# A minibinder against a bacterial nicotinate-nucleotide adenylyltransferase

The surface covered by this 94-residue minibinder was a largely hydrophobic stretch of helix and neighbouring loops, edged with arginines, on a probable nicotinate-nucleotide adenylyltransferase from bacteria. All structures and binding outcomes described here were predicted by computer, and none was measured.

Target sequence: MRIGVYGGSFNPPHAGHALVAAWLRWTDRVDEVWLMPAFGHPFDKVNAPFDVRLALCEAVASSVGAWVKVCSVERDLPAPSYTIHTLDHLARAHPAHAFRLGVGADVLPETPKWRAWDRILADYDPIVVGRAGWPTPEGAVDFPGISSTEIRRRAAAGEPIDALVIAATRDRIQAIYGSGPESVT

Starting binder: MRRPFTEEDEKEFARILSEILERSEDIGKIFKAIDKIFELKREGDPRAVIEAARELLEEEKDSPFATQLRLFLTWLLMRLLGISEEEAIRELNQ

Structure prediction before any mutation:
Amino acid sequence: MRIGVYGGSFNPPHAGHALVAAWLRWTDRVDEVWLMPAFGHPFDKVNAPFDVRLALCEAVASSVGAWVKVCSVERDLPAPSYTIHTLDHLARAHPAHAFRLGVGADVLPETPKWRAWDRILADYDPIVVGRAGWPTPEGAVDFPGISSTEIRRRAAAGEPIDALVIAATRDRIQAIYGSGPESVT
Amino acid sequence: MRRPFTEEDEKEFARILSEILERSEDIGKIFKAIDKIFELKREGDPRAVIEAARELLEEEKDSPFATQLRLFLTWLLMRLLGISEEEAIRELNQ
């Protein structure tokens, strides 16, 4: 099968992630999308625990379709998790699958710094997805600028998040992020 | 059909799906219903594909994204079934 690997913090996952996954599938770029939450991400200010983010991703996958899977593989790999090592591991573990990397335009400026980016380009043929507020490469498709940061801000302020998240995740997201900074500790 | 959409079609559909997203309280439900349509296409049943699309439109007829959903499903039927826009509109109106 053709698998699109869609990595991110998913803190929380949101409707924008689901839209990107659906578009990859429906435009015949991939047969399945694997949501791959980052493990031990050193750059995030405060991440919900990995198992919490994994469970939220599972709820997104269950809501969207059987072609969305959640991949916890980074938890099982040596730290630090480099994307090229993760993709090579997946390719060895699943010789019947062809993997492509899904990359948001918001992370594209950082990709030249990634370990073995030239190999990722050659072997995993990244699919670049545009994001509102970021330069969109020629031929890339632009999607709404839904951000986990805005969802966390709204939840903490008691503002509605229904239009930003998958309904099955709403109450959990509100509970996890919803009482402001003093409760997220 | 290996490529359901041209590059310009894909940009337009991403725009339409974004408008549905902005107006929907439960985009996951909509995506699940669309995934069912793709499953029915894989089973090789074009009548079932049309029926599932019509059922989704009827279910969402009062939704704030009903117009956008009709446009999306029209394009989807054209690409999945290889039918004209006029044929897709006719099938969705029955």

Each trial introduced mutations into the parent sequence, meaning the best binder found up to that point.

## The rim and the target's tryptophans

Trial 1 combined p.Glu7Leu, p.Glu25Ala and p.Lys32Ser. Binder Glu7 had grazed target Gly139, Glu25 had brushed target Asp162 and Ala167, and Lys32 had rested on target Ser63 while hydrogen-bonding to the Ser62 backbone. In the presence of these mutations, predicted binding appeared enhanced, and the variant became the parent sequence. Leu7 settled against Gly139, while Ala25 and Ser32 made only light contact. Binder Ile27 gained target Ala15 and Ile166, and binder Glu39 formed a salt bridge with target Arg25. Shedding charges beside nonpolar surface may have helped, though no mutation was tested alone.

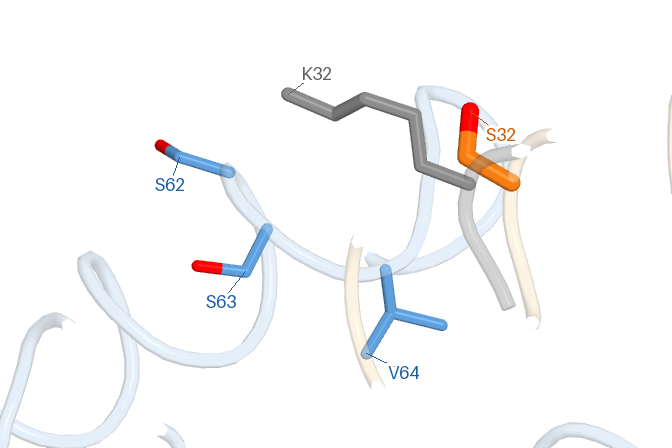
The p.Lys32Ser site, with the old side chain in gray, the new one in orange, and target Ser62, Ser63 and Val64 in blue. Throughout, dashed lines are the polar contacts of just the one model drawn; the discussion ignores those that don't recur across predictions.

Trial 2 made p.Phe13Leu in the binder's first helix, where the phenylalanine had leaned on target Trp26. Following this mutation, computed binding was enhanced, and it was carried forward. Leu13 lay against target Trp23 instead, the backbone of binder Glu10 hydrogen-bonded to that tryptophan, and binder Lys11 reached target Val141. The smaller side chain probably let the helix seat more comfortably.

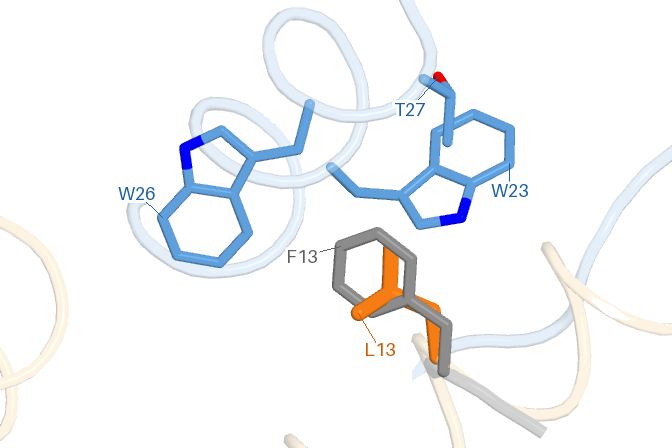
The p.Phe13Leu mutation beside target Trp23, Trp26 and Thr27.

## The hydrophobic faces of the first two helices

Trial 3 brought together p.Ala14Met, p.Phe38Met and p.Arg42Leu. The original residues had sat against target Phe143, against target Trp26 and near target Arg25, respectively. With these mutations, affinity was expected to decrease. Met14 spread across target Leu19, Trp23, Val141 and Phe143, and Met38 kept Trp26, but Leu42 had no lasting partner and the backbone bond from binder Glu10 disappeared. Losing the aromatic ring or the arginine may have outweighed the added packing.

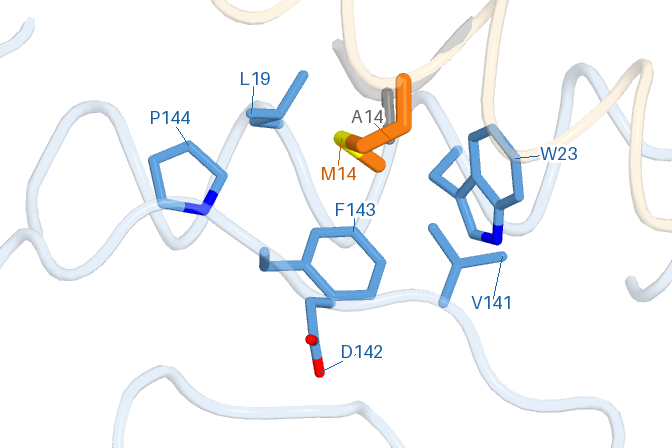
The p.Ala14Met mutation among target Leu19, Trp23, Val141 and Phe143.

Trial 4 tested p.Leu7Arg, p.Leu17Phe and p.Leu21Met. Binder Leu7 had covered target Gly139, Leu17 target Leu19 and Trp26, and Leu21 target Ala15 and Leu19. Benchmarked against the parent sequence, the variant ranked lower for predicted binding. The replacements kept those partners, yet binder Phe5 left target Thr27, Ala14 left target Phe143, and Glu10 lost its backbone bond. Larger side chains may have nudged the first helix out of position.

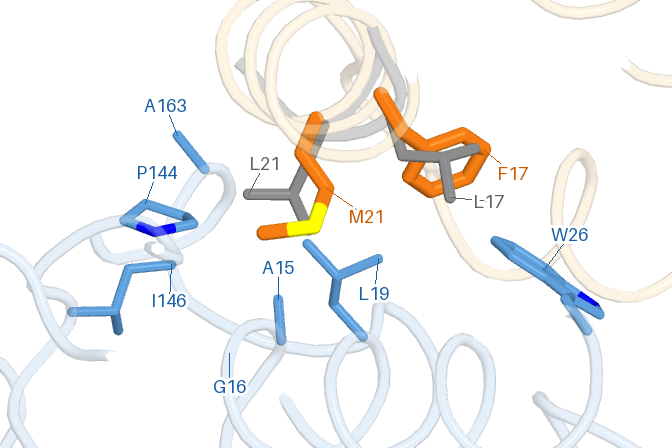
The p.Leu21Met and p.Leu17Phe mutations with target Ala15, Leu19, Trp26 and nearby residues.

Trial 5 comprised p.Glu10Leu, p.Ala14Leu and p.Phe31Ile. Binder Glu10 had touched target Trp23 and Thr27 and paired with Arg29, and binder Ala14 had met target Phe143. From the second helix, Phe31 had spanned target Ala18, Leu19, Ala22, Trp26 and Val64. With these mutations in place, the modelled binder underperformed the parent sequence. Both leucines found hydrophobic partners, but the salt bridge was gone and Ile31 retained only Ala18 and Trp26. Either loss could have contributed.

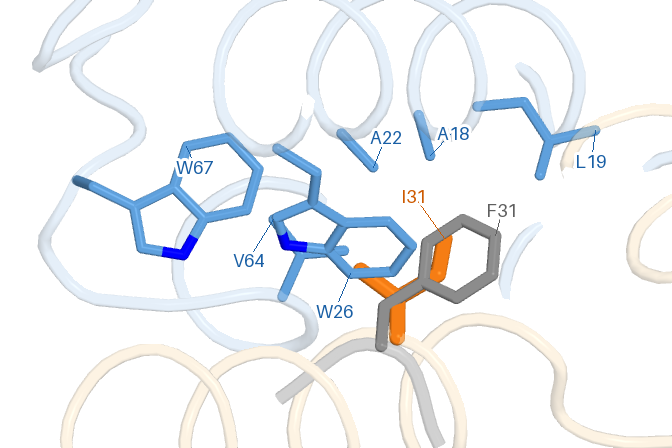
The p.Phe31Ile mutation facing target Ala18, Leu19, Ala22, Trp26 and Val64.

## The amino-terminal loop and the ends of the first helix

Trial 6 introduced p.Arg2His, p.Phe5Tyr and p.Leu7Met. Binder Arg2 had skimmed target Asp28, while Phe5 and Leu7 had rested on target Thr27 and Gly139. In the presence of these mutations, predicted binding appeared diminished. Met7 held its contact, but His2 made none that persisted, Tyr5 only grazed Thr27, and binder Arg3 left target Arg29. The loop seemed to have loosened, perhaps because the tyrosine hydroxyl was poorly accommodated.

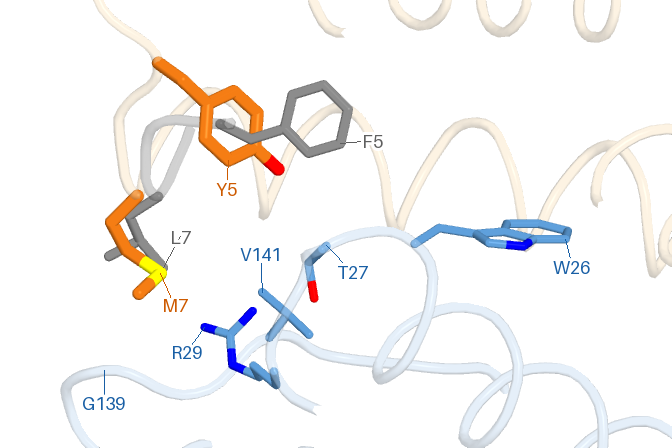
The p.Leu7Met and p.Phe5Tyr mutations near target Thr27, Arg29, Gly139 and Val141.

Trial 7 combined p.Phe5Val, p.Glu22Tyr and p.Arg42Leu. Binder Phe5 had lain on target Thr27, Glu22 had brushed target Ala163, and Arg42 had neighboured target Arg25. Following these mutations, computed binding was greatly reduced. Tyr22 found target Pro144, but Val5 and Leu42 were out of steady contact, and binder Leu13 lost target Trp23. Valine was probably too short to replace the ring, although its share of the loss was not isolated.

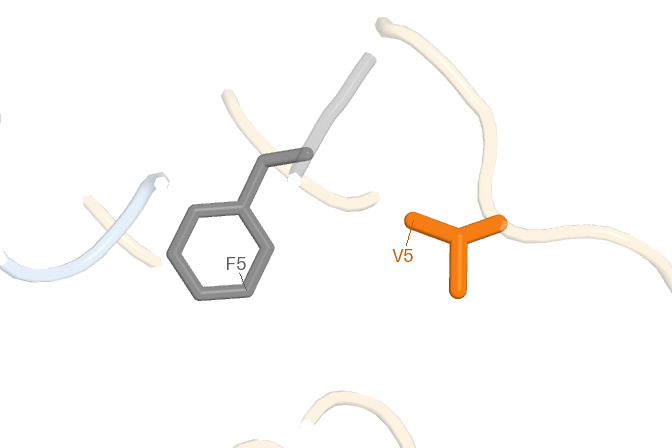
The p.Phe5Val site, with the previous binder superimposed on the new pose and no target residue near enough to draw.

Trial 8 made p.Glu10Asp, p.Glu22Arg and p.Phe38Leu. Binder Glu10 had engaged target Trp23, Thr27 and Arg29, Glu22 had just reached target Ala163, and Phe38 had pressed on target Trp26. With this combination, affinity was expected to fall sharply. Asp10 kept only the Arg29 salt bridge, Arg22 skimmed target Pro144, and Leu38 still met Trp26. Shortening the side chains beside both tryptophans may have thinned the packing too far.

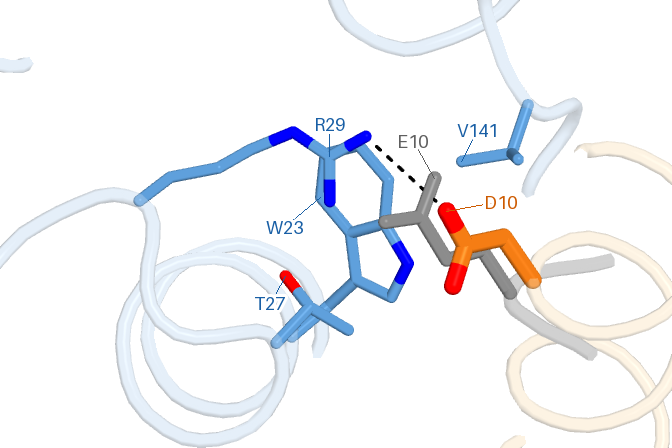
The p.Glu10Asp mutation with target Trp23, Thr27, Arg29 and Val141.

Trial 9 took p.Leu21Met alone, replacing the leucine that lay against target Ala15 and Leu19. Set against the parent sequence, the variant ranked lower for predicted binding. Met21 kept both partners and added target Pro144 and Ile146, while binder Glu10 lost its backbone bond and Arg3 its packing against target Arg29. The local contacts did not explain the result, though a flexible methionine may cost more to hold still than a leucine.

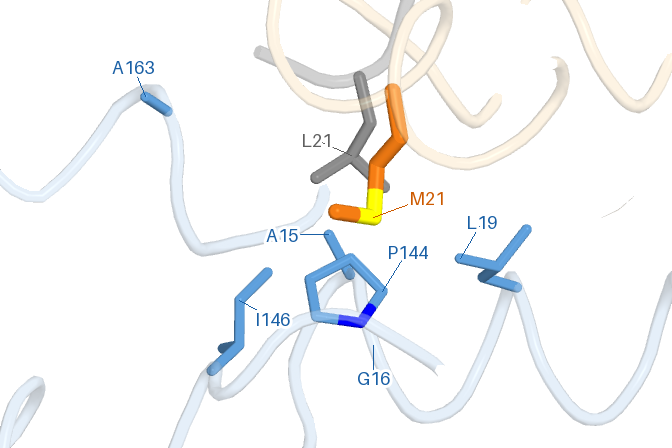
The p.Leu21Met mutation among target Ala15, Leu19, Pro144 and Ile146.

## The connecting loop and the second helix

Trial 10 tested p.Ala25Asp, p.Arg42Phe and p.Gln68Asn. Binder Ala25 had lightly touched target Asp162, Val165 and Ala167, Arg42 had stood near target Arg25, and Gln68 had lacked a regular partner. With these mutations in place, the modelled binder fell far short of the parent sequence. Asp25 and Phe42 only brushed Ala167 and Arg25, respectively, and Asn68 stayed clear. Placing a carboxylate near Asp162 may have been costly, as may removing the arginine.

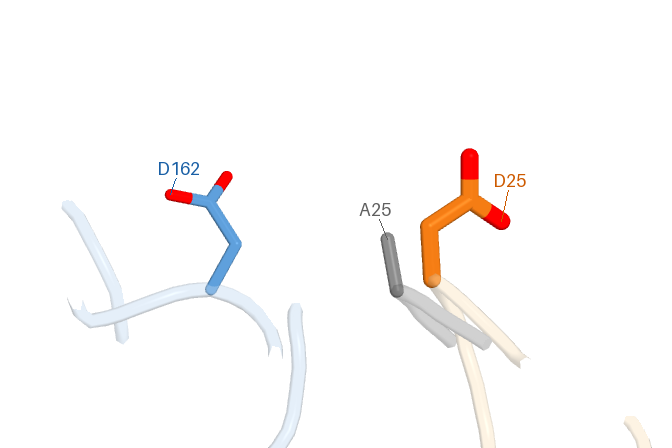
The p.Ala25Asp mutation beside target Asp162.

Trial 11 joined p.Ser18Val, p.Ile27Arg and p.Asp35Glu. Binder Ser18 had met target Pro144, and Ile27 had by then only grazed target Ala15 and Ile166. Binder Asp35 had nestled among target Arg25, Trp26 and Trp67, with a salt bridge to the first and a hydrogen bond to the second. In the presence of these mutations, predicted binding appeared much diminished. Yet Val18 added target Leu19, Arg27 bonded to the backbone of target Asp162 and Ala163, and Glu35 kept the polar links, though with less packing. Partly burying an arginine may have cost more than its hydrogen bonds repaid.

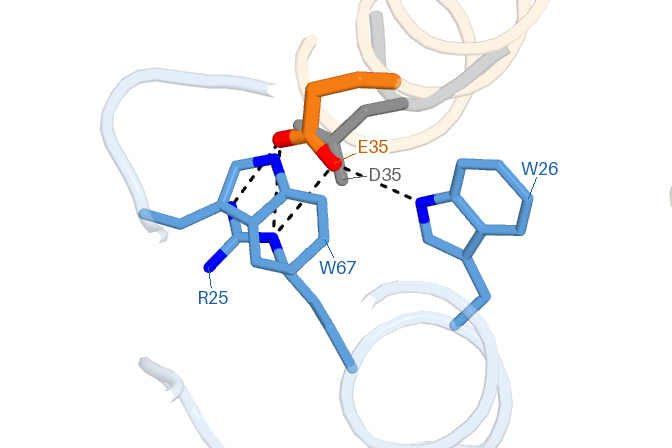
The p.Asp35Glu mutation with target Arg25, Trp26 and Trp67.

## The amino terminus and the middle of the first helix

Trial 12 made p.Arg2Lys, where the binder's arginine had fleetingly touched target Asp28. Following this mutation, computed binding was essentially unaltered, and the parent sequence was retained. Lysine made the same marginal contact, presumably because it offered the same charge at a similar reach.

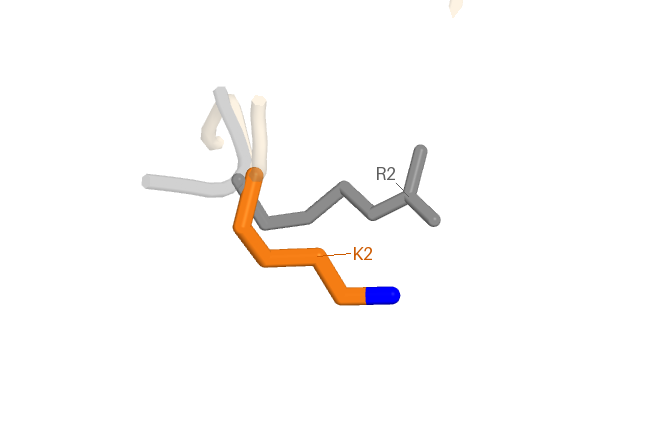
The p.Arg2Lys site, with no target residue close enough to draw.

Trial 13 introduced p.Ala14Ile, at the alanine that sat against target Phe143. With this mutation, affinity was expected to increase, and the variant became the parent sequence. Ile14 contacted target Leu19, Trp23, Val141 and Phe143. Binder Glu10 now bonded to Trp23 through its side chain and Asp35 bonded to target Trp67, although binder Leu13 and Ser18 lost some packing. Isoleucine probably filled a hydrophobic hollow. Methionine and leucine had reached much the same surface in trials 3 and 5, so either their shapes or their companion mutations may have held them back.

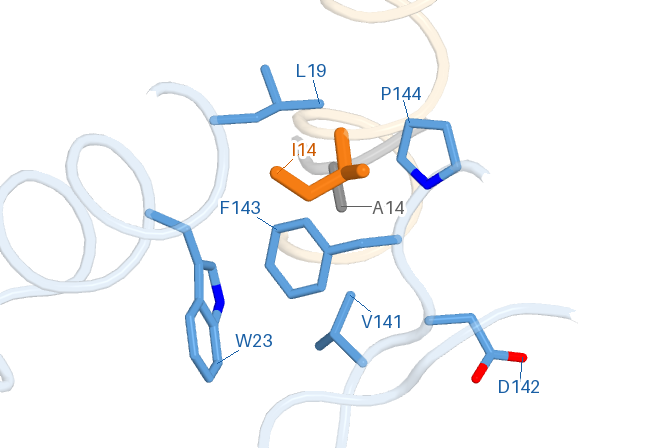
The p.Ala14Ile mutation among target Leu19, Trp23, Val141 and Phe143.

## In and around the Arg25 and Trp26 patch of the target

Trial 14 tested p.Lys36Arg, at a second-helix lysine with no persistent target contact. Benchmarked against the parent sequence, the variant ranked about equally for predicted binding and was not kept. Arginine also stayed clear, which probably explained the indifference.

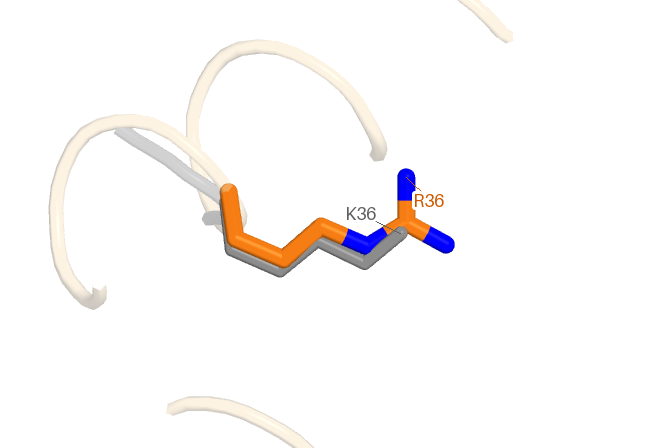
The p.Lys36Arg site, with no target residue within drawing distance.

Trial 15 made p.Arg42Asn, removing a positive charge that had sat near target Arg25. With this mutation in place, the modelled binder underperformed the parent sequence. Asn42 found no partner, binder Ile27 lost target Ile166, and binder Leu21 gained target Ile146. Relieving an apparent repulsion might have been expected to help, but every variant that replaced Arg42 ranked lower. The contacts gave no clear reason, though arginine may have supported the helix or its placement.

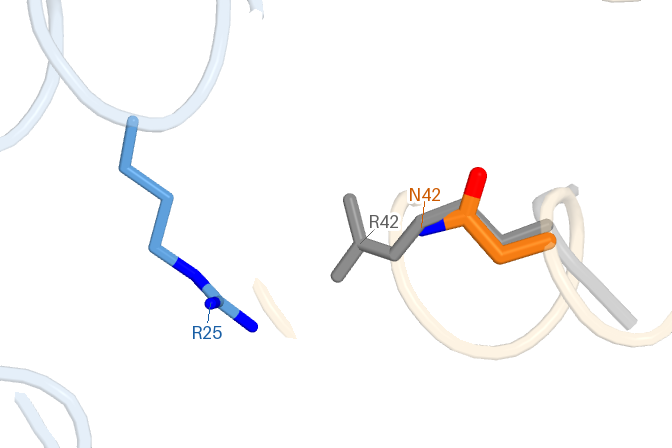
The p.Arg42Asn mutation beside target Arg25.

Trial 16 combined p.Glu10Asp, p.Leu13Met and p.Asp35Ser. Binder Glu10 had engaged target Trp23, Thr27 and Arg29, Leu13 had skimmed Trp23, and Asp35 had linked target Arg25, Trp26 and Trp67. In the presence of these mutations, predicted binding appeared largely unaffected, and the parent sequence stood. Asp10 preserved the hydrogen bond and salt bridge, and Met13 reached Thr27. Ser35 kept contact with Trp26 and Trp67 but lost Arg25, whose backbone now bonded to binder Arg42. Gains and losses may have cancelled, and aspartate at position 10 was evidently tolerable in this setting.

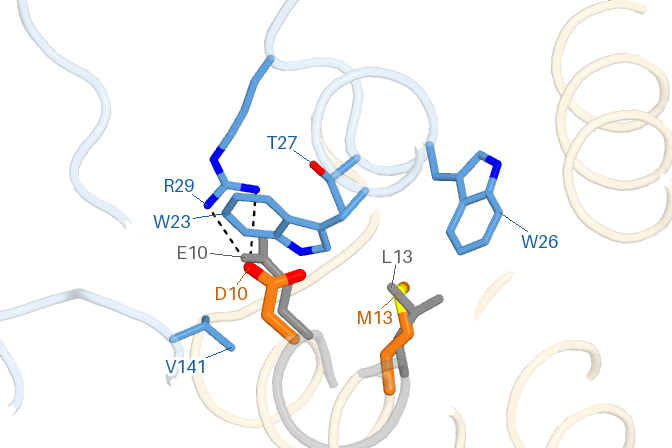
The p.Glu10Asp and p.Leu13Met mutations with target Trp23, Trp26, Thr27, Arg29 and Val141.

Trial 17 placed p.Leu71Ile in the fourth helix, where the leucine had made no sustained contact with the target. Following this mutation, computed binding was about the same, and it was not carried forward. Ile71 likewise stayed off the interface, so the conservative exchange probably mattered little.

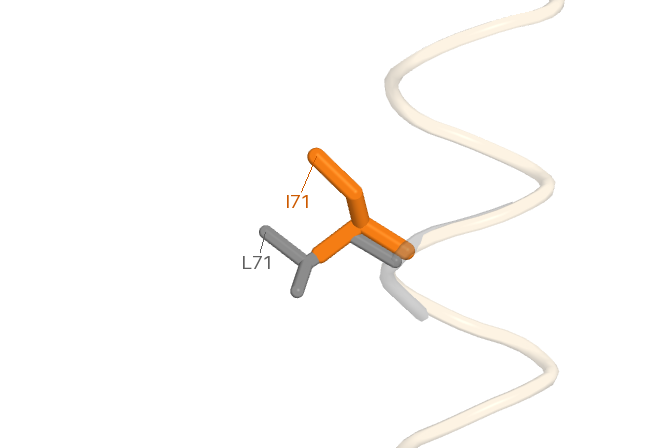
The p.Leu71Ile site, with no target residue near enough to show.

Trial 18 isolated p.Phe31Leu, at the ring spanning target Ala18, Leu19, Ala22, Trp26 and Val64. With this mutation, affinity was expected to stay roughly level, and phenylalanine was retained. Leu31 held only Ala18, and binder Asp35 lost its salt bridge, but binder Ile27 gained target Ala163 and Arg42 engaged target Arg25. These adjustments may have compensated, which also cautioned against blaming trial 5 on the missing ring alone.

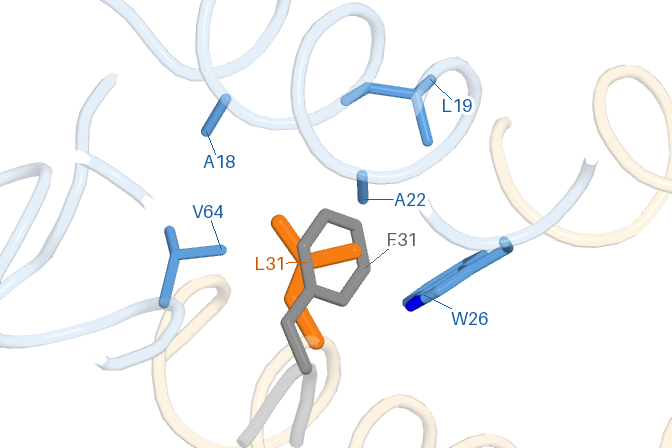
The p.Phe31Leu mutation facing target Ala18, Leu19, Ala22, Trp26 and Val64.

## The interface as a whole

The best design came from trial 13 and carried p.Glu7Leu, p.Phe13Leu, p.Ala14Ile, p.Glu25Ala and p.Lys32Ser. It ranked far above the starting binder for predicted binding, and its interface was modelled with confidence.

Final binder: MRRPFTLEDEKELIRILSEILERSADIGKIFSAIDKIFELKREGDPRAVIEAARELLEEEKDSPFATQLRLFLTWLLMRLLGISEEEAIRELNQ

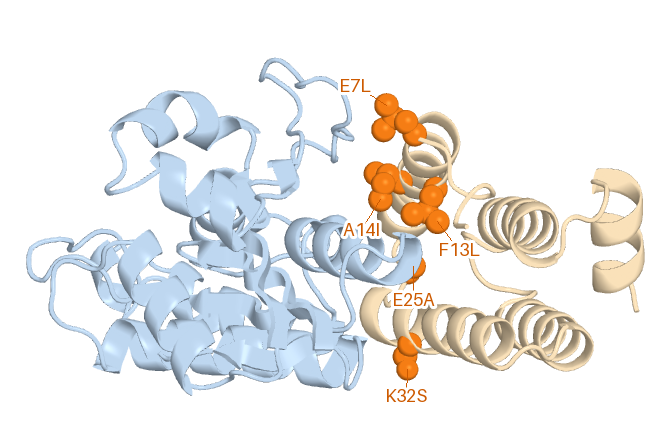
The final complex, with the target in pale blue, the binder in pale orange and the side chains that differ from the start as orange spheres.

The predictions favored aliphatic side chains along the binder's first helix, facing target Ala15, Leu19, Trp23, Val141 and Phe143. Single mutations supported binder Leu13, Ile14 and Leu21, while the case for Leu7, Leu17 and small residues at 25 and 32 rested on combinations. On the second helix, Ile27 met target Ala15 and Ile166, and Phe31, Ile34 and Phe38 surrounded target Trp26, with leucine tolerated at 31. Around this core, the preferred design had an acid at binder position 10 for target Arg29 and Trp23, and Asp35 and Glu39 facing target Arg25, although serine served at 35 in one combination.

The predictions argued against methionine at binder position 21 and against replacing Arg42, despite its like-charged neighbour. Less directly, they disfavored replacing Phe5 or putting charge at binder positions 7, 25 and 27. Added contacts alone did not ensure better predicted binding, and this surface seemed to prefer side chains that filled the available space without crowding it.